# Mutating a minibinder against a Haloferacales transcriptional regulator

A lone tyrosine supplied the only aromatic ring in the site studied here, a mostly helical surface of aliphatic and charged side chains. The target was a winged helix-turn-helix transcriptional regulator from Haloferacales, possibly one domain of it, and the binder had 86 residues.

Target sequence: MLEPRQLNEADREILDELHEGRASPSYLSEQTGVEQTYINQRLRRLDEHGHVDNLARGLWELVDDPRDADGAGDEDDVEELKRHVRAAGEAIEEQDVDALRRHVRAAYEVISDE

Starting binder: SFLRRIMRMLRKKIRMSTQRFRFYLERLEKVDSLSDAKYYFEKIEIILEALIVYLEMKMKVRRLMRLFGGGDAEEEEEEEEEEEEQ

Folding the sequences together gives this model.
Amino acid sequence: MLEPRQLNEADREILDELHEGRASPSYLSEQTGVEQTYINQRLRRLDEHGHVDNLARGLWELVDDPRDADGAGDEDDVEELKRHVRAAGEAIEEQDVDALRRHVRAAYEVISDE
Amino acid sequence: SFLRRIMRMLRKKIRMSTQRFRFYLERLEKVDSLSDAKYYFEKIEIILEALIVYLEMKMKVRRLMRLFGGGDAEEEEEEEEEEEEQ
Repeated sequence: MLEPRQLNEADREILDELHEGRASPSYLSEQTGVEQTYINQRLRRLDEHGHVDNLARGLWELVDDPRDADGAGDEDDVEELKRHVRAAGEAIEEQDVDALRRHVRAAYEVISDE
Repeated sequence: SFLRRIMRMLRKKIRMSTQRFRFYLERLEKVDSLSDAKYYFEKIEIILEALIVYLEMKMKVRRLMRLFGGGDAEEEEEEEEEEEEQ
């Protein structure tokens, strides 16, 4: 995942435009004034880190803007994850396999998007 | 003796994996972001899945030791005490 400081000006302009809706590289080039070859390079980098998604040939969508550090729901999920991992640790000490399995599954579900 | 050897191996694996689990849990406790938490949990999940397997095997071997060798369970307890003394 990219930190906001790792974004250059082209990245920020691409993200701003994708907030308005899905866009092609040529559209992004027109709106930002950045050469399309470079737009494609930045889009691939953002895609590798999970911030945009290529829905179809030449169509890109914003997934997760690294500048939008939404902490409210994430903080609850982080604490829930930690709670289940701690409980898994207790299950190991008690050699309680059923409890260990339950907490591993619960922890995985906390971070799963499916 | 075969079952004892397997049990000793399992105890060692469990001890080593538990130490690795504790190492990553300490790091997980310090993170504040979901992305960092996901990274550390990825490591932890692999360790915990292995521990589940080792603990299930340990339970099965212990049941076999009770079924086929009444003295093996007592020796298994003695081996645990010896390892803890280190």

Nothing was measured: the structures were predictions, and every effect on binding was a computational judgment of the modelled interface. Each candidate was made from the incumbent, the best design up to that point, and compared with it. Mutated positions always belong to the binder, and their contact partners to the target.

## Helix 2, facing the target's D77, V78 and V97

The first candidate carried L to K at position 34 and E to Q at position 56, both in helix 2. The starting binder had no reliable pose, so neither old residue had known contacts. By the model's reckoning, the variant was a far stronger binder, and it became the incumbent. K34 packed on the target's D74 and I111 and formed a salt bridge with D77, while Q56 packed on V97 and hydrogen-bonded to R101. Lysine plausibly suited this spot by offering both a hydrocarbon stem and a positive tip, though the credit could not be divided between the mutations.

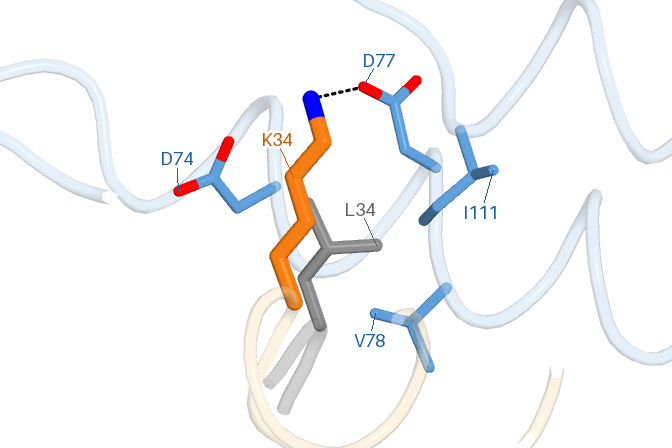
L to K at position 34, with the old side chain gray, the new one orange, and the target's D74, D77, V78 and I111 blue. Here and below, any dashes link polar atoms that lie close in one sampled model; a bond that most other predictions lack is treated as absent in the text.

Next came A to I at position 37 and K to L at position 38, where alanine had rested on the target's V78 and lysine on I111. Introduced into the binder, the pair severely compromised predicted affinity. No dependable pose remained. Both new residues were hydrophobic, like their neighbors on the target, so shape may have been the problem: isoleucine needs much more room than alanine.

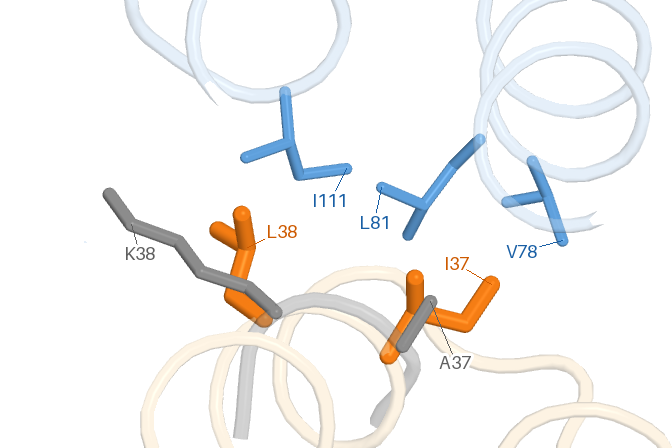
A to I at position 37 and K to L at position 38, laid onto the earlier pose near the target's V78, L81 and I111.

K to L at position 34 was paired with I to T at position 52. The lysine had contacted the target's D74, D77 and I111, and the isoleucine L100 and R101. The prediction: a much worse binder. The model could no longer place it with confidence. Leucine cannot form a salt bridge and threonine offers less nonpolar surface, so either could have contributed.

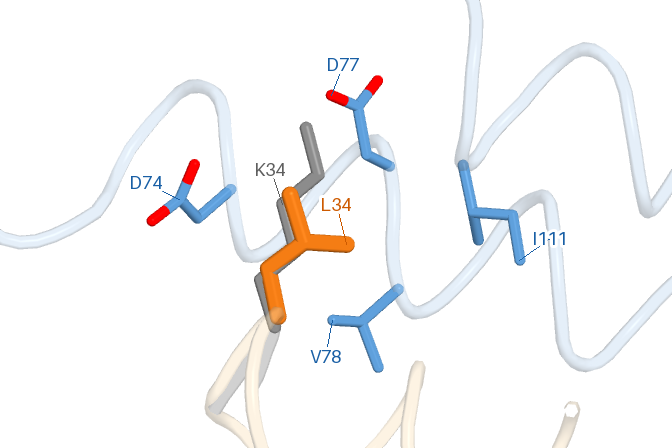
K to L at position 34, beside the target's D74, D77, V78 and I111.

K to T at position 34 replaced the same salt-bridging lysine, and E to R at position 45 replaced a glutamate lying against the target's Y108. Taken as a pair, these were expected to bind the target far less tightly. The pose became uncertain. Short, neutral threonine probably could not stand in for lysine, although the charge reversal at 45 was also a possible cause.

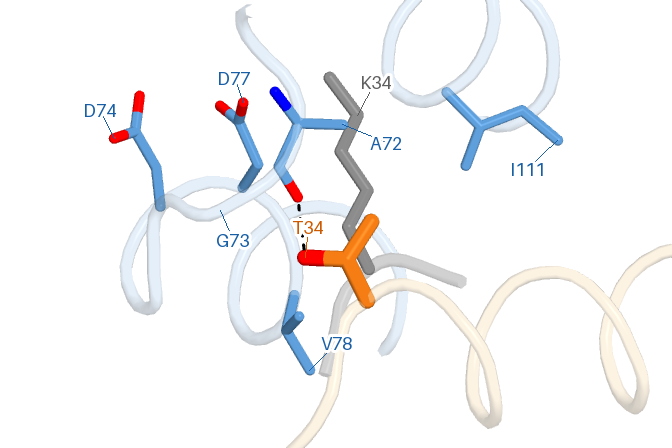
K to T at position 34, with target residues including D74, D77, V78 and I111.

K to N at position 34 came with A to Y at position 37, altering the residues that met the target's D77 and V78, respectively. Incorporating both was predicted to reduce affinity sharply. No convincing pose emerged. Asparagine kept polarity without the charge, and tyrosine put a ring where a methyl group had been enough.

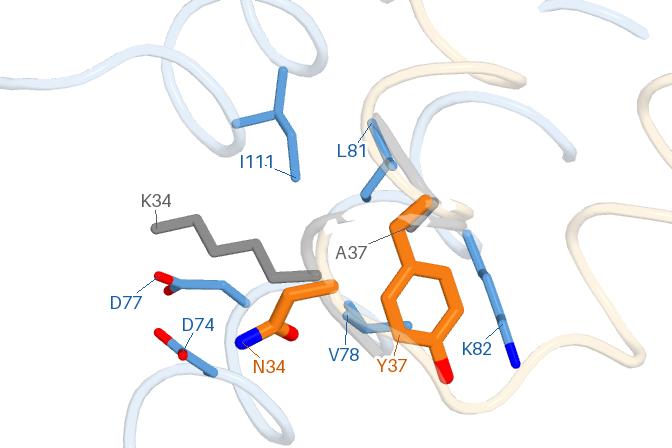
A to Y at position 37 and K to N at position 34, laid onto the earlier pose near the target's D74, D77, V78 and K82.

## The rim around the target's K82 and R86, and the flanks of helix 2

E to D at position 29, in helix 1, accompanied L to Y at position 51. The glutamate had made a backbone hydrogen bond to the target's K82 and a salt bridge with R86, and the leucine had packed on I92. In our computational screen, the pair weakened binding considerably. D29 kept both interactions. Y51 hydrogen-bonded to the backbone of I92 and packed on I92 and L100, as the binder's L48 now did too. However, the binder's Q56 and M59 left V97, suggesting that the larger ring displaced that end of helix 2.

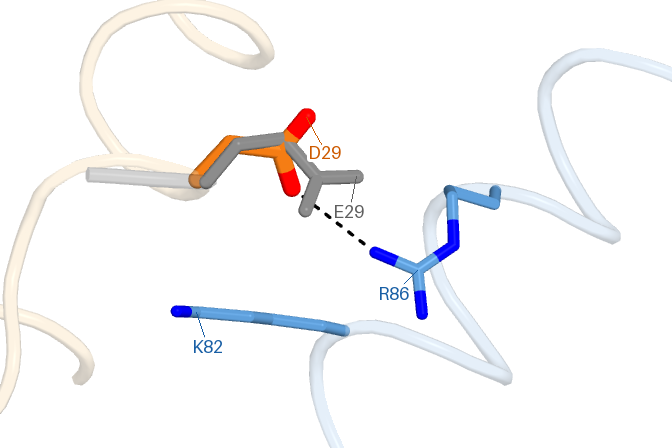
E to D at position 29, with the target's K82 and R86.

A to K at position 37 and K to S at position 58 replaced the alanine on the target's V78 and a lysine that grazed Q95. The model reckoned this variant a far weaker binder than the incumbent. It found no settled pose. Since K58 had made so little contact, crowding at 37 seemed the likelier cause.

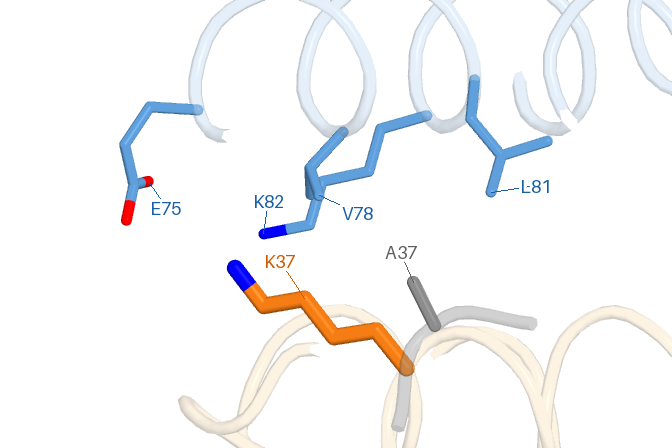
A to K at position 37, near the target's E75, V78, L81 and K82.

E to Q at position 29 altered the partner of the target's K82 and R86, while S to D at position 33 altered a loop residue that brushed V78. Once both were introduced, computed affinity was badly compromised. Q29 kept the backbone hydrogen bond and packed on both basic residues, but had only a hydrogen bond to R86 in place of the salt bridge. D33 still just brushed V78. Losing the charge pair may have mattered, as may adding an acid near an acidic stretch of the target.

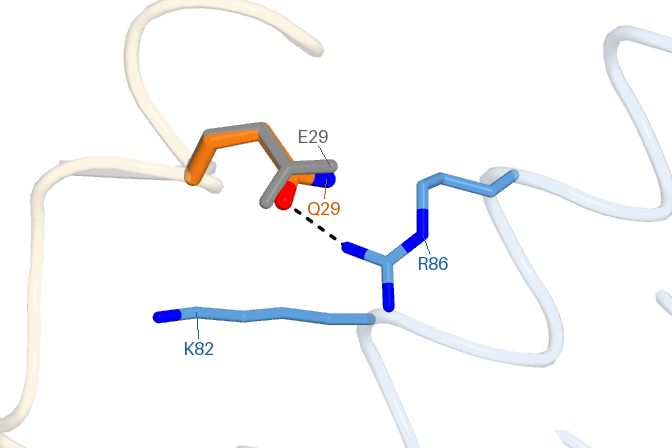
E to Q at position 29, with the target's K82 and R86.

S to K at position 35, in helix 2, and E to D at position 81, in helix 3, changed two residues with no persistent target contact. The computed verdict: a better binder. It became the incumbent, with both mutations carried forward. Neither new residue held a contact either, so the contacts did not explain the gain.

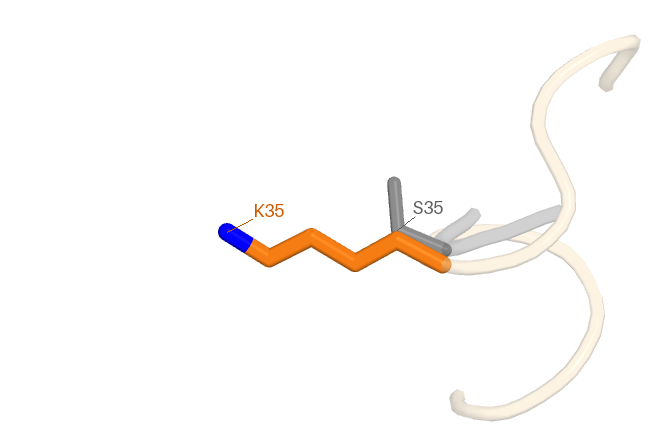
S to K at position 35, with no target residue close enough to be drawn.

## The hydrophobic core, from the target's V85 to Y108

F to E at position 21 was combined with E to L at position 45. The phenylalanine, in helix 1, had covered the target's V85, G89 and I92, whereas the glutamate now only skimmed V104 and Y108. Taken together, they were expected to loosen binding greatly. E21 retained just a faint contact with V85, L45 was as marginal as its predecessor, and the binder's M59 lost V97. Putting a carboxylate on a nonpolar patch was the more plausible cost.

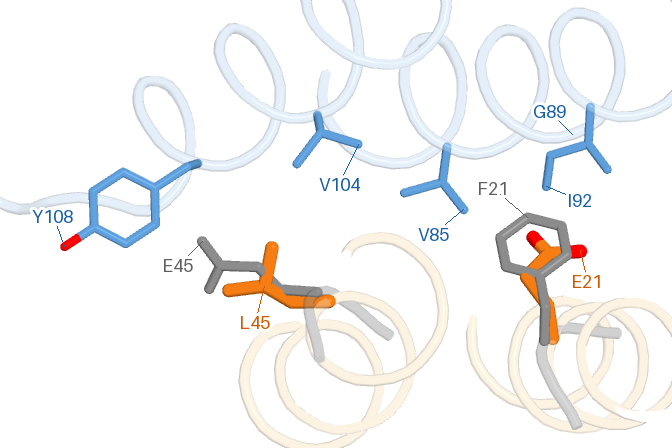
F to E at position 21 and E to L at position 45, with the target's V85, G89, I92, V104 and Y108.

F to Y at position 41 came with K to R at position 58. The ring had packed on the target's L81, V85, A107, Y108 and I111, and in this incumbent the lysine hydrogen-bonded to Q95. Incorporating these conservative mutations was predicted to cut affinity steeply. Y41 kept the packing and added a hydrogen bond to the backbone of V104. R58 hardly reached Q95, and the binder's L55 and M59 lost their packing on Q95 and V97, respectively. Either a hydroxyl in a nonpolar pocket or the altered contact at Q95 may have shifted the helix.

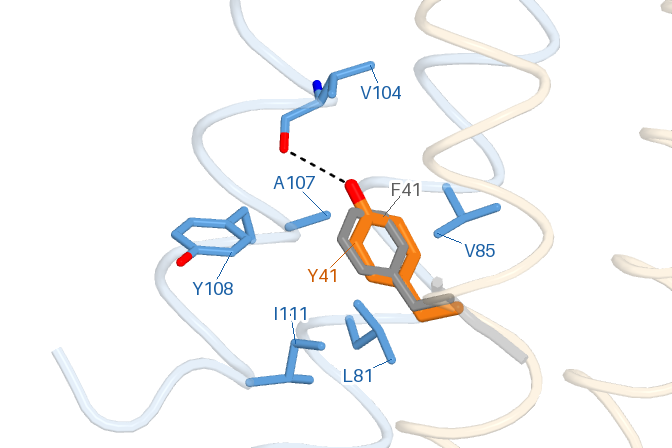
F to Y at position 41, among the target's L81, V85, V104, A107, Y108 and I111.

F to Y at position 21 and L to Y at position 48 replaced the ring over the target's V85, G89 and I92 and a leucine on V104. In the computational screen, binding came out much weaker. Y21 kept its packing and hydrogen-bonded to the backbone of V85 and G89, while Y48 spread across A88, I92, L100 and V104. The binder's M59 lost V97. The added contacts may have come at the price of a poorer overall fit.

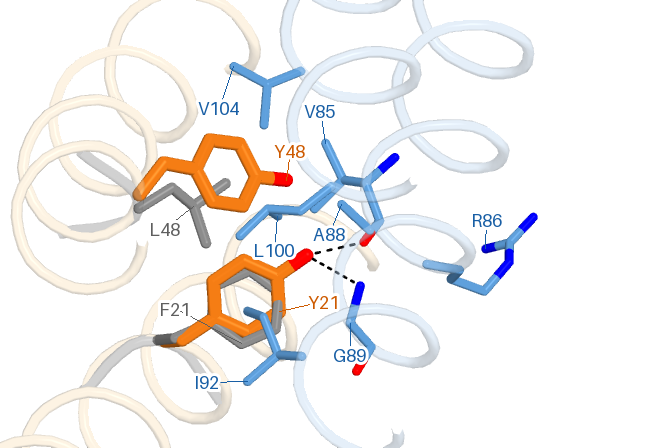
F to Y at position 21 and L to Y at position 48, with the old binder laid onto the new pose near the target's V85, G89, I92 and V104.

## The edges, from the target's V78 to R101

E to Q at position 29 returned, now with A to V at position 37. The old residues had engaged the target's K82 and R86, and V78, respectively. By the model's estimate, the variant was a much weaker binder. It had no trustworthy pose. The earlier Q29 candidate had at least stayed docked, which hinted that even valine was too large at 37.

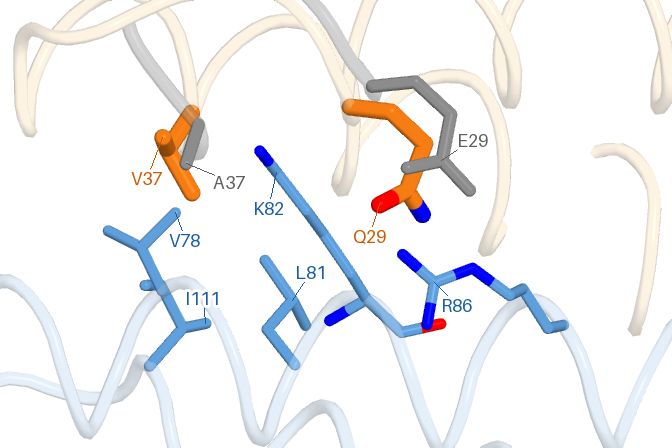
A to V at position 37 and E to Q at position 29, laid onto the earlier pose near the target's V78, K82 and R86.

S to V at position 33 and I to E at position 52 replaced the serine brushing the target's V78 and the isoleucine packed on L100 and R101. With these introduced, predicted affinity was heavily compromised. V33 remained peripheral, while E52 packed on R101 and formed a salt bridge with it but lost L100. The binder's F21 left I92 and its Q56 lost the hydrogen bond to R101. Its K34 gained a salt bridge with D113, but its D32 approached the like-charged E79. The new charge pairs apparently did not repay the lost packing.

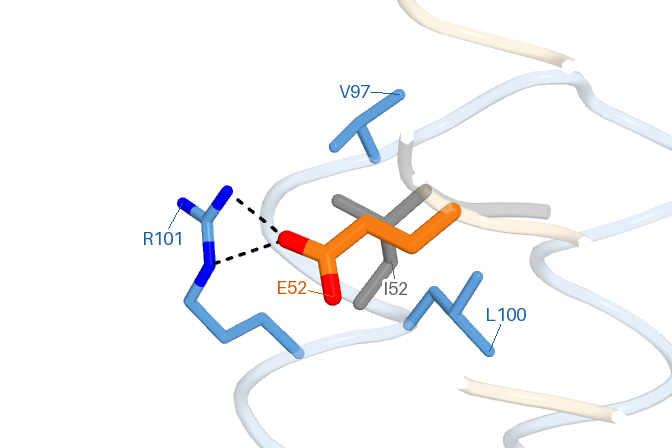
I to E at position 52, with the target's V97, L100 and R101.

L to N at position 51 and L to A at position 55 replaced leucines that had packed on the target's I92 and on Q95 and V97, respectively. The modelled result: a far worse binder. N51 still met I92, but A55 scarcely reached V97. The binder's Q56 lost both V97 and R101, and its F21 lost I92. The leucines' nonpolar bulk had probably helped seat this end of the interface.

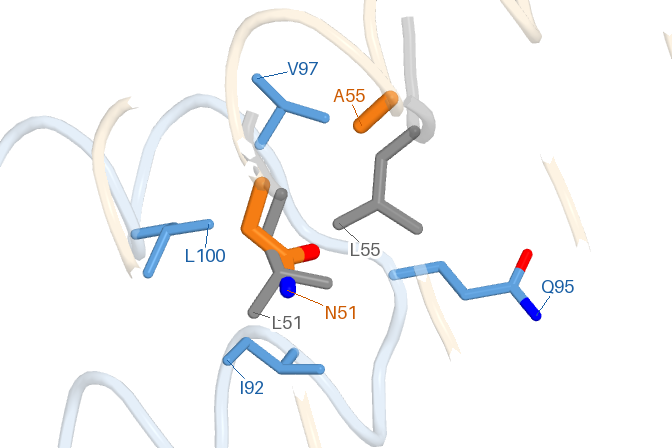
L to A at position 55 and L to N at position 51, with the target's I92, Q95, V97 and L100.

F to L at position 21 and E to L at position 29 changed the ring on the target's V85, G89 and I92 and the acid paired with R86. Taken jointly, they were expected to bind far less tightly than the incumbent. The model lost confidence in the pose. Helix 1 had given up both a broad, flat side chain and a charge pair, and either loss might have sufficed.

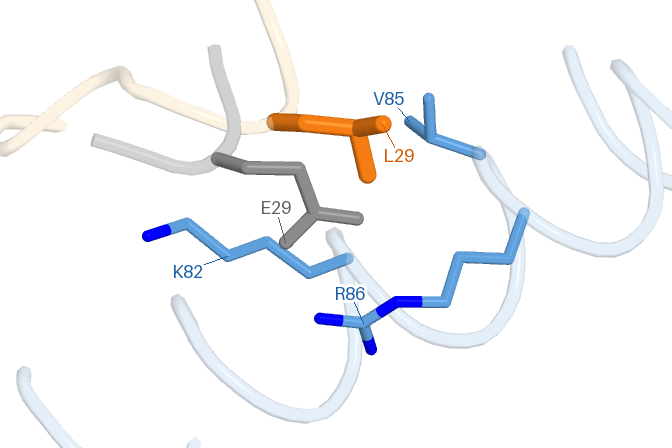
E to L at position 29, near the target's K82, V85 and R86.

## The loop, helix 3 and the borders of the core

D to S at position 32 changed a loop residue in light contact with the target's V78 and K82. Alongside it, E to M at position 77 changed a helix 3 residue with no lasting contact. Incorporating them was predicted to boost affinity, and both passed into the new incumbent. S32 only grazed V78, and M77 held no contact. Shedding negative charge may have helped against an acidic target, but the contacts offered no clear explanation.

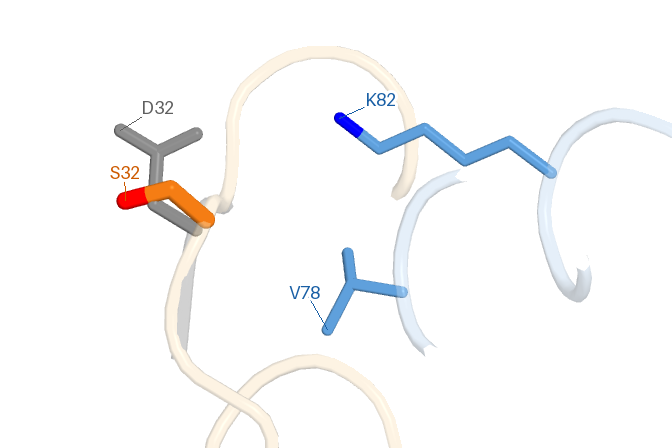
D to S at position 32, with the target's V78 and K82.

F to N at position 21 was joined by E to N at position 49. The ring had lain over the target's V85, G89 and I92, while the glutamate had no regular partner. Our screen predicted greatly weakened binding. N21 merely brushed I92, and N49 brushed V104. A small amide probably left the hydrophobic patch uncovered.

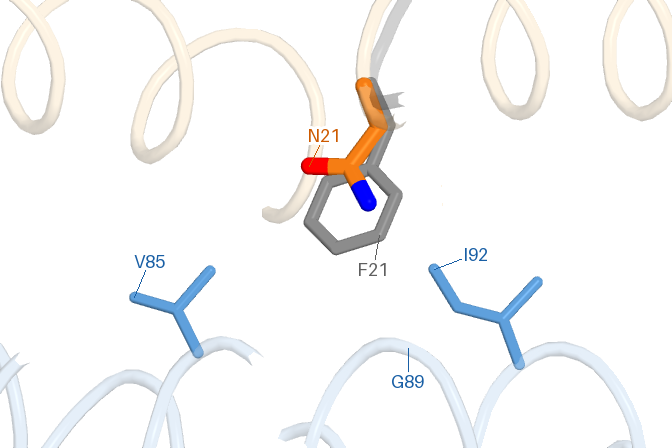
F to N at position 21, with the target's V85, G89 and I92.

Y to F at position 39 changed a residue without a stable contact, and E to S at position 45 changed one that skimmed the target's V104 and Y108. By the model's reckoning, the variant was about as good a binder as the incumbent, which was retained. F39 still had no steady partner, S45 packed on Y108, and the binder's L28 lost its packing on L81. Glutamate therefore seemed dispensable at 45.

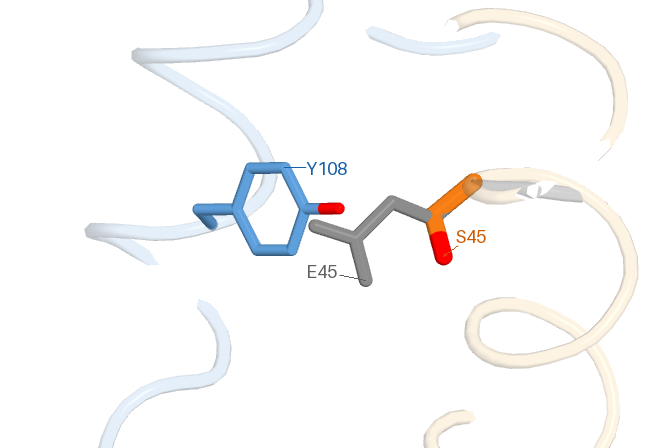
E to S at position 45, with the old binder laid onto the new pose beside the target's Y108.

## What the target wants from a binder

The best design combined L to K at position 34, E to Q at 56, S to K at 35, E to D at 81, D to S at 32 and E to M at 77. It had a confidently modelled interface and was predicted to bind far better than the start.

Final binder: SFLRRIMRMLRKKIRMSTQRFRFYLERLEKVSSKKDAKYYFEKIEIILEALIVYLQMKMKVRRLMRLFGGGDAEEEMEEEDEEEEQ

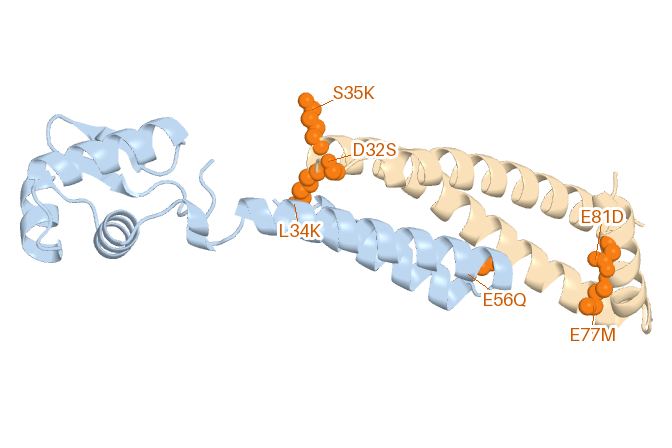
The final complex, with the target pale blue, the binder pale orange, and side chains that differ from the start as orange spheres.

The predictions favored a nonpolar core, with the binder's F21 over the target's V85, G89 and I92, and its F41 among L81, V85, A107, Y108 and I111. The binder's L25, L28 and I44 also gathered on V85. Along helix 2, aliphatic side chains at 48, 51, 52 and 55 covered the target's V104, I92, L100 and V97, respectively. Position 37 appeared to need something as small as alanine against V78, and the binder's K38 rested on I111.

Around that core, the favored design had complementary charges: binder K34 with target D77, binder E29 with target R86, and binder R22 with target E93. Its Q56 hydrogen-bonded to R101, and its V31 made a backbone hydrogen bond to K82.

Because mutations came in pairs, the lessons for single positions remained inferences. The predictions argued against enlarging position 37, replacing F21, removing the charge at 29 or 34, and making the aliphatic core smaller or more polar. They also disfavored tyrosine at 21, 41, 48 or 51, where added hydrogen bonds or packing always came with a loss of predicted affinity.